User: The target is bacterial shikimate kinase: MKIVLIGYRGCGKSTLGRELSARLGWALLDIDRGIEQKRPGKTLTDLWLDIGDDAFRDIEADVVREMCGRNECVISFGAGSLGRPENRLHACRDALVVYLDMTTEALWERIQADPKSAATRPNLAGGGFDEVEAMMGARDPVYRQCADLRVDATLPPEQLAAVVIAEYEAHHK

The starting minibinder is: QELVRILTYTEPASSPEEARARAAEFLRAHLEEGWRLDNFGFPLSDDEFAIMLIGPQGEYLLVRARRQ

A model of the two together, with the target as the first chain:
């Protein structure tokens, strides 16, 4: 049995994953890092450009199968790693799948967040929010279909970890 | 001043393969600027496919195509 974390980039999967790993004494695995390890020295973008989409997806599916075959681990899925139905089946088998859910407004705020000073960050007039909403609408049905538990990604990681562990323990009782 | 915004291409590619080719062409031209693949393609609907790229300032570019 394992815990699988899914959600948009920037939703806090890494932080929650570290908290869960520490509390449970379980390994923390990351699909994107696993892909990179298959071709050391290349970023995911470089690899995809070099070998093309089909070969990239084959590597991704191998990594998903290998990591999802393990027990007592926390697995963080990349944003696009649920694209193949085969990957969804592996993610859901013998797992608590946790969707770190975020409202369109909260995601929009994180997208607009800039580590630079406020003086250099532009005020966006109109556009952008509708595009984020469309993007979330495209991905959200897949996340909801796969998820056993949806959590509010804006909550503190300690609180999220407690909720996830309680659900995991209830799920196995 | 830098502008932070979401950029989308809603102009259809003719197929998922063409959408991937357009995304790859864009990435090769803009890698030095820090553009990268955010996801590697997903069904947007029964009829649509999309690839999402992310820029150095957190911009998004969505490349859409009809599925066959």
């Amino acid at each position: 049995m394992k815990i699988v974390l899914i959600g948009y980039r920037g939703c806090g999967k890494s932080t929650l994953g570290r908290e869960l790993s520490a509390r449970l004494g379980w390994a923390l695995l990351d699909i994107d890092r696993g892909i990179e390890q298959k071709r050391p020295g290349k970023t995911l973008t470089d690899l995809w450009l070099d070998i093309g989409d089909d070969a990239f997806r084959d590597i991704e599916a191998d990594v998903v199968r290998e990591m999802c075959g393990r027990n007592e681990c926390v697995i963080s899925f990349g944003a696009g790693s649920l694209g193949r139905p085969e990957n969804r089946l592996h993610a859901c088998r013998d797992a608590l799948v946790v969707y770190l859910d975020m409202t369109t407004e909260a995601l929009w705020e994180r997208i607009q967040a800039d580590p630079k000073s406020a003086a250099t960050r532009p005020n966006l007039a109109g556009g952008g929010f509708d595009e984020v909403e469309a993007m979330m609408g495209a991905r959200d049905p897949v996340y909801r279909q796969c998820a056993d538990l949806r959590v509010d990604a804006t909550l503190p990681p300690e609180q999220l970890a407690a909720v996830v562990i309680a659900e995991y323990e209830a799920h196995h009782k | 001043q830098e502008l932070v915004r979401i950029l989308t291409y809603t102009e259809p590619a003719s197929s998922p393969e063409e959408a991937r080719a357009r995304a790859a062409e864009f990435l090769r031209a803009h890698l030095e600027e820090g553009w990268r693949l955010d996801n590697f393609g997903f069904p947007l609907s029964d009829d649509e496919f999309a690839i999402m790229l992310i820029g150095p300032q957190g911009e998004y570019l969505l490349v859409r195509a009809r599925r066959q």

All structures and outcomes here are computed predictions, with no experimental confirmation. Does A24Y improve binding to the target?

Model: No, it makes predicted binding far worse. Binder Ala24 sits in the helix, against target Trp48. With tyrosine there, no reliable complex is predicted, probably because the ring has too little room.

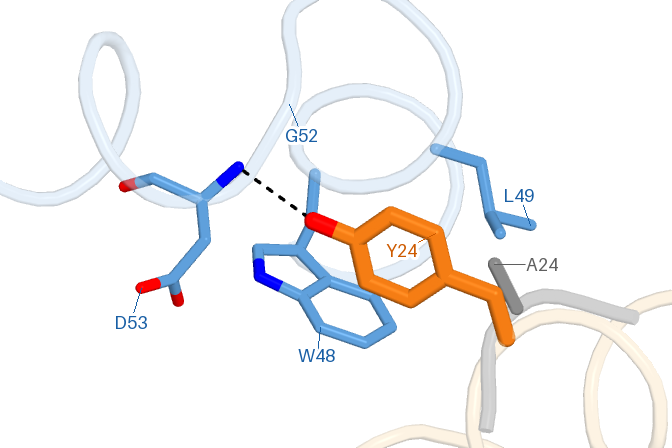
A24Y is shown near target Trp48 and Leu49, with the old side chain gray, the new one orange and target residues blue. The close-ups each come from a single predicted structure, whose polar contacts are dashed; the description keeps to bonds found in a majority of the models.

User: How does Q1E with T8I rate as a modification?

Model: Neutral, most likely, so the starting design remains the current lead. Binder Gln1 has no stable partner, whereas Glu1 forms a salt bridge with target Arg110. In the first strand, Ile8 rests against target Glu131 as threonine does. The binder shifts and loses contacts with target Val132 and Arg139, which may offset the new bridge.

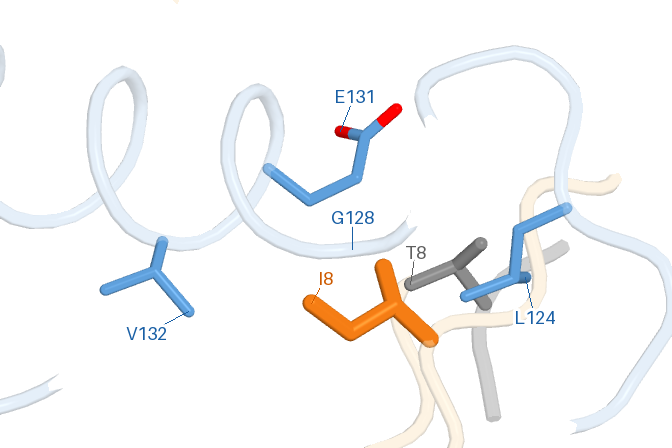
T8I is shown near target Glu131 and Val132, with the old binder overlaid on the new pose.

User: Does N39Q strengthen or weaken the complex?

Model: It is predicted to weaken it. Asn39, in the binder's second strand, lies against target Arg139. The longer glutamine hydrogen-bonds to that arginine and reaches target Ala79, but the binder moves, suggesting that the extra length compromises the overall fit.

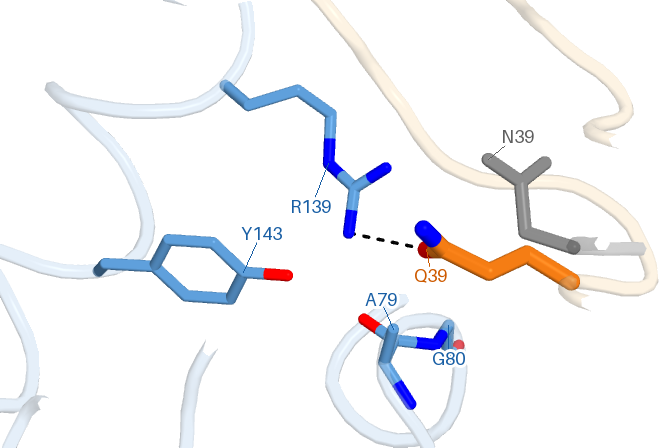
N39Q is shown with target Ala79, Gly80 and Arg139.

User: Say we put A24S and N39H into the binder. Gain, loss, or no real change?

Model: A predicted loss. Binder Ser24 keeps alanine's contact with target Trp48, while His39 trades target Arg139 for a hydrogen bond to Asp32. The binder repositions, bringing its Ile51 against Trp48 too. Neither mutation can be blamed separately.

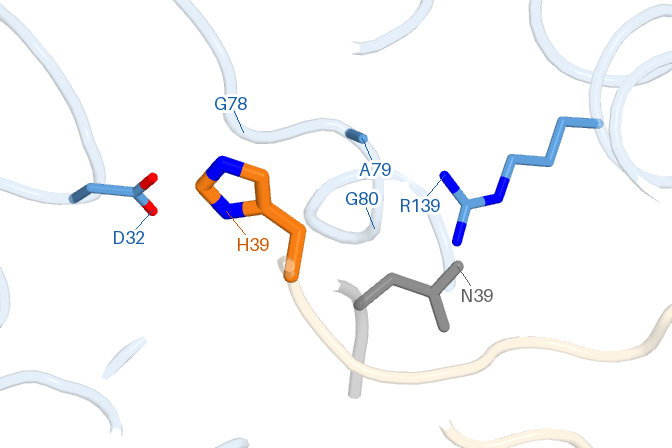
N39H is shown with target Asp32 and Arg139.

User: Does R28E improve binding?

Model: No, binding is expected to be far worse. Arg28, in the binder's helix, leans on target Leu49 and hydrogen-bonds to its backbone. A glutamate side chain cannot donate that bond and reverses the charge, which may explain why the mutant has no dependable placement.

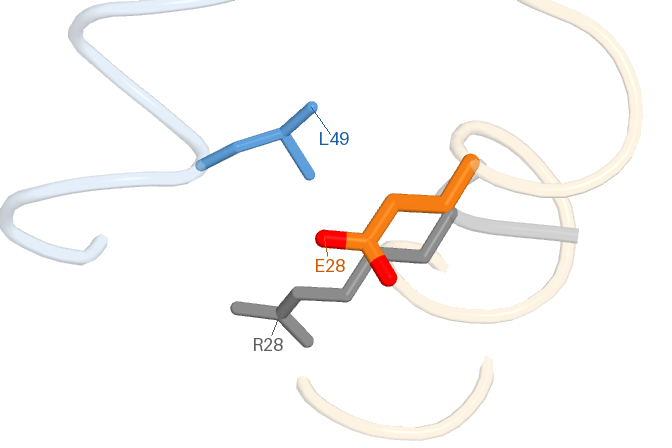
R28E is shown beside target Leu49.

User: How would you rate A23K?

Model: Very harmful, most likely. Ala23, in the binder's helix, only grazes target Trp48, yet lysine leaves the modelled complex unresolved. So slight a contact explains little, though a long side chain might crowd its neighbors.

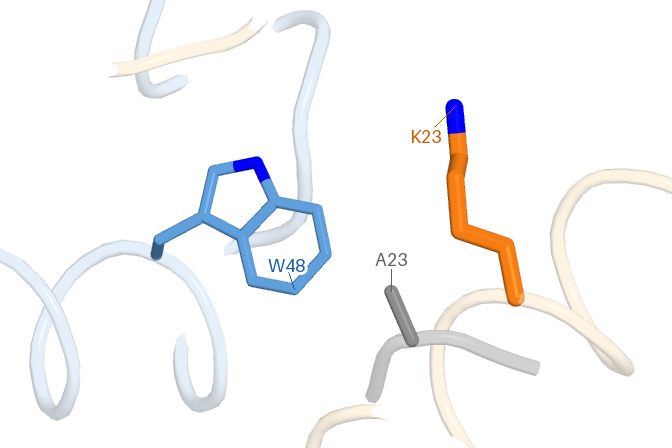
A23K is shown near target Trp48, with the mutant overlaid on the earlier pose.

User: Do R5T and D38P together strengthen or weaken the complex?

Model: They greatly weaken it in the prediction, leaving no credible arrangement. Binder Arg5, in the first strand, has no lasting target contact, but Asp38, in the second, forms a salt bridge with target Arg9. Proline removes that charge and may distort the strand, making it the likelier, though unproven, cause.

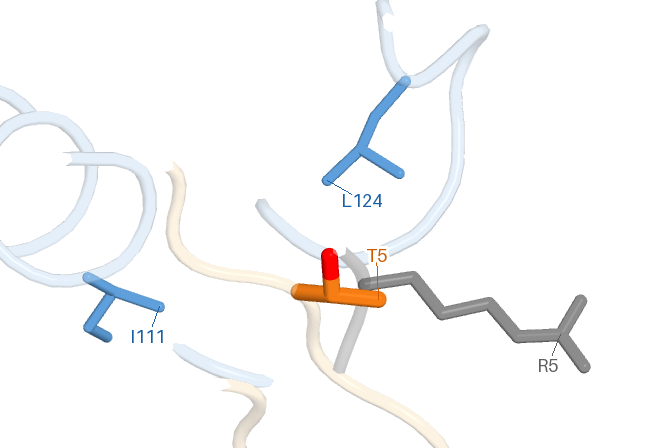
R5T is shown near target Ile111 and Leu124, with the mutant overlaid on the earlier pose.

User: Suppose the binder carries R36F. Gain, loss, or no real change?

Model: No real change is predicted. Arg36, in the binder's second strand, sits near the similarly charged target Arg9. Phenylalanine removes that pairing but only brushes target Thr45, and the shifted binder loses contacts with target Ala138 and Arg139. These effects may cancel.

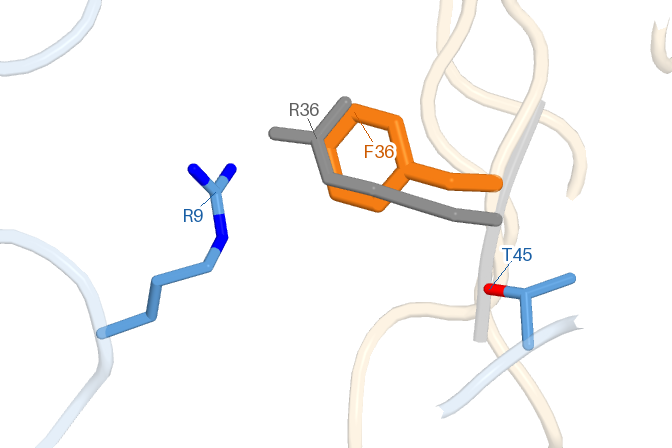
R36F is shown with target Arg9 and Thr45.

User: Does A23M improve binding to the target?

Model: No, predicted binding is far worse, and the starting design is still the current lead. Binder Ala23 scarcely meets target Trp48, and methionine yields no trustworthy complex. Since both charged and uncharged replacements fail, size looks like the problem.

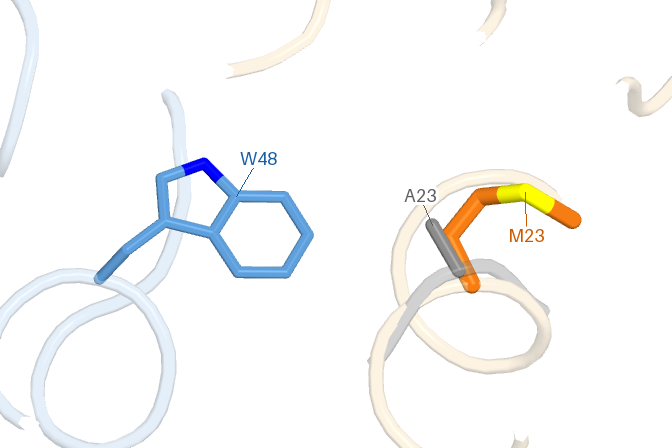
A23M is shown beside target Trp48.

User: Rate R5K with H30N as a modification to the binder.

Model: Beneficial, most likely, and this mutant becomes the current lead. Neither original residue holds a steady target contact. Now Lys5, in the first strand, lies against target Asp114, and Asn30, in the helix, hydrogen-bonds to target Arg121.

The binder also resettles. Its Val4 pairs backbones with target Arg110, its Tyr9 meets target Asn123, and its Gly41 takes over from Phe40 in bonding to target Arg57, although its Asn39 leaves target Arg139. The credit cannot be divided between the two mutations.

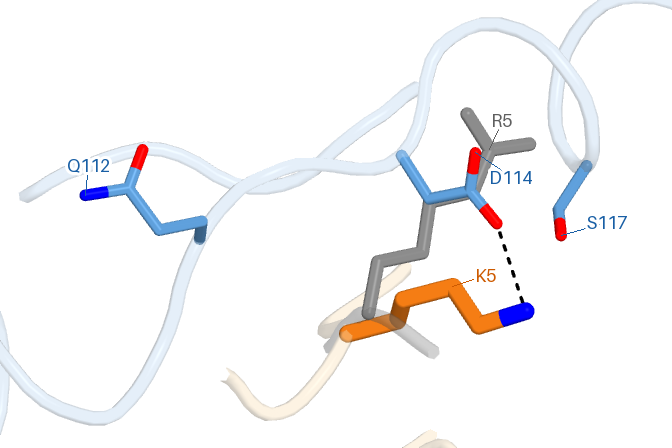
R5K is shown near target Gln112 and Asp114, with the old binder overlaid on the new pose.

User: Does adding L27Y to the current lead strengthen or weaken the complex?

Model: It sharply weakens the modelled complex. Leu27, in the binder's helix, nestles among target Thr45, Trp48 and Leu49. The mutant finds no convincing position, probably because tyrosine is too bulky and polar for this largely hydrophobic patch.

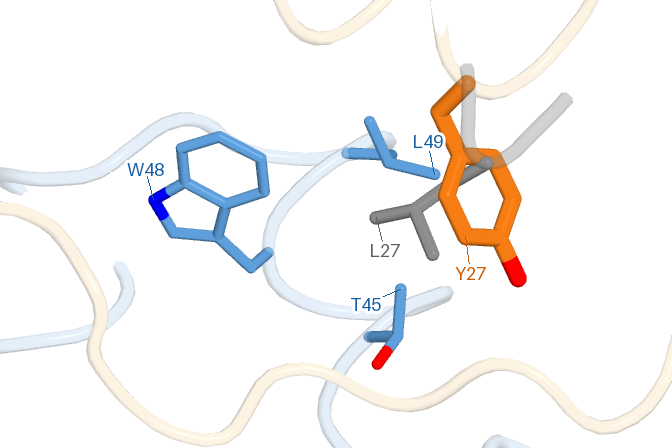
L27Y is shown with target Thr45, Trp48 and Leu49.

User: Say we introduce L61Y and L62E. Gain, loss, or no real change?

Model: A large predicted loss. In the binder's fifth strand, Leu61 touches target Leu124 and Leu62 touches target Glu131. Tyr61 has no stable partner, while Glu62 forms a salt bridge with target Arg139. The binder shifts and picks up some packing elsewhere, but its Val4 and Ile6 lose their backbone bonds to target Arg110 and Gly127. Those bonds plausibly matter more than the new contacts.

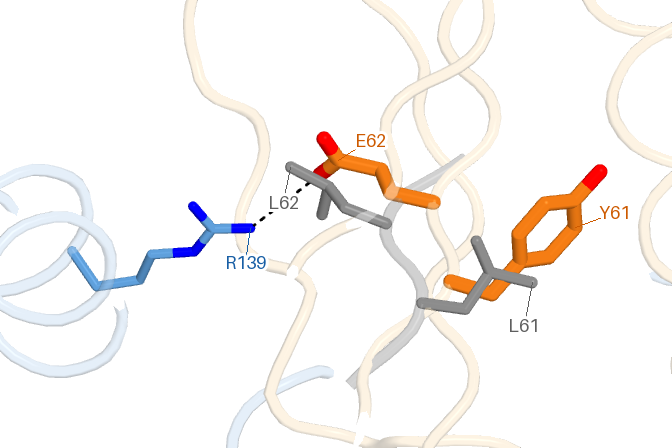
L61Y and L62E are shown with target Arg139, with the old binder overlaid on the new pose.

User: Does A24F with F26D improve binding?

Model: No, computed binding is far worse, with no reliable pose. In the current lead's helix, Ala24 meets target Trp48 and Phe26 lies against target Arg121. A ring at position 24 may crowd the tryptophan, as suspected for A24Y, while aspartate removes a broad packing surface. Either or both could be responsible.

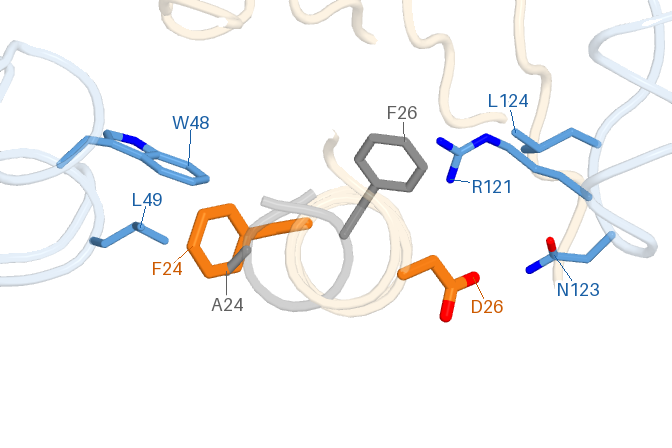
A24F and F26D are shown near target Trp48 and Arg121, with the mutant overlaid on the earlier pose.

User: How does F26D with R28F rate?

Model: Very harmful, most likely, and the binder's placement becomes uncertain. The helix gives up both the Phe26 ring against target Arg121 and the Arg28 hydrogen bond to target Leu49. Without a mutant carrying F26D alone, its share of the harm is unclear.

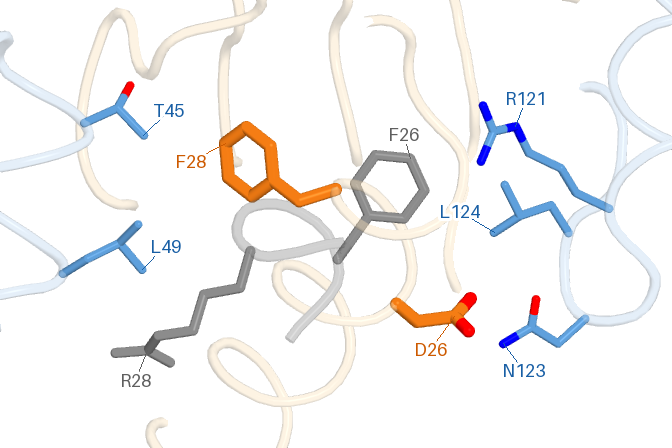
F26D and R28F are shown near target Leu49 and Arg121, with the mutant overlaid on the earlier pose.

User: Do I6Q and F40R strengthen or weaken the complex?

Model: They are expected to weaken it severely, and no clear binding mode emerges. Binder Ile6, in the first strand, contacts target Ile111, Gly127 and Glu131. Binder Phe40, in a loop, sits against target Trp48, Phe56 and Arg57. Both mutations replace hydrophobic side chains with polar ones, and the new arginine may also repel Arg57, but their effects cannot be separated.

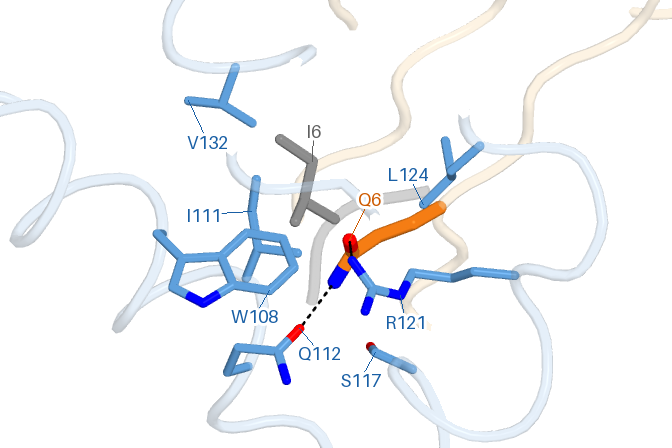
I6Q is shown with target Trp108, Ile111 and Val132.

User: Suppose we make F40P alone. Gain, loss, or no real change?

Model: A predicted gain, making this mutant the current lead. Binder Pro40 keeps phenylalanine's contacts with target Trp48 and Arg57 but lets go of Phe56. Elsewhere, binder Leu3 and Val4 gain packing against target Arg110, and binder Leu7 against target Asp114. Proline may stiffen the loop in a shape that seats the first strand better, though its local contacts alone do not explain the gain.

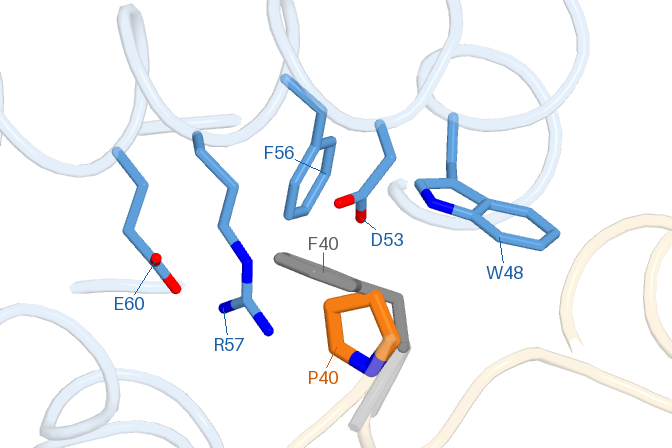
F40P is shown with target Trp48, Phe56 and Arg57.

User: Which design is best overall, and what does this target want from a binder?

Model: The best carries R5K, H30N and F40P. It ranks far above the start, and its interface is predicted with confidence.

Its sequence is: QELVKILTYTEPASSPEEARARAAEFLRANLEEGWRLDNPGFPLSDDEFAIMLIGPQGEYLLVRARRQ

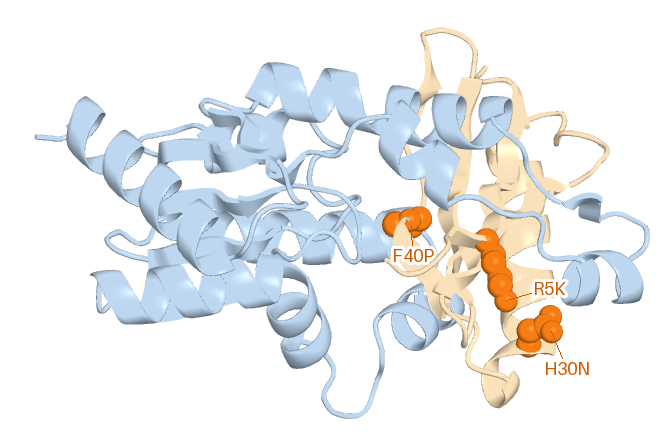
The final complex shows the target in pale blue and the binder in pale orange, with side chains that differ from the start as orange spheres.

The predictions favor a first strand that pairs with the target's backbone, through binder Val4, Ile6 and Thr8 and the following Thr10. Hydrophobic Ile6 also rests against target Ile111 and Met135.

Around target Trp48 and Leu49, they favor a close-fitting binder helix, with small alanines at 23 and 24, leucine at 27 and arginine at 28. Binder Arg20 adds a salt bridge to target Asp53, though its contribution is untested.

In the binder's second strand, acidic Asp38 bridges target Arg9 and Arg139, and asparagine is preferred to glutamine at 39. Proline is favored in the loop at 40, and Lys5 and Asn30 are favored as a pair, facing target Asp114 and Arg121. Binder positions 1, 8 and 36 tolerate the mutations tried.

The predictions argue against bulk at binder positions 23 and 24, tyrosine at 27 and glutamate at 28. On the weaker evidence of double mutants, they also discourage proline at 38, arginine at 40 and polar replacements for Ile6, Phe26, Leu61 or Leu62. A new salt bridge or hydrogen bond is not enough by itself to improve predicted binding when the surrounding fit suffers.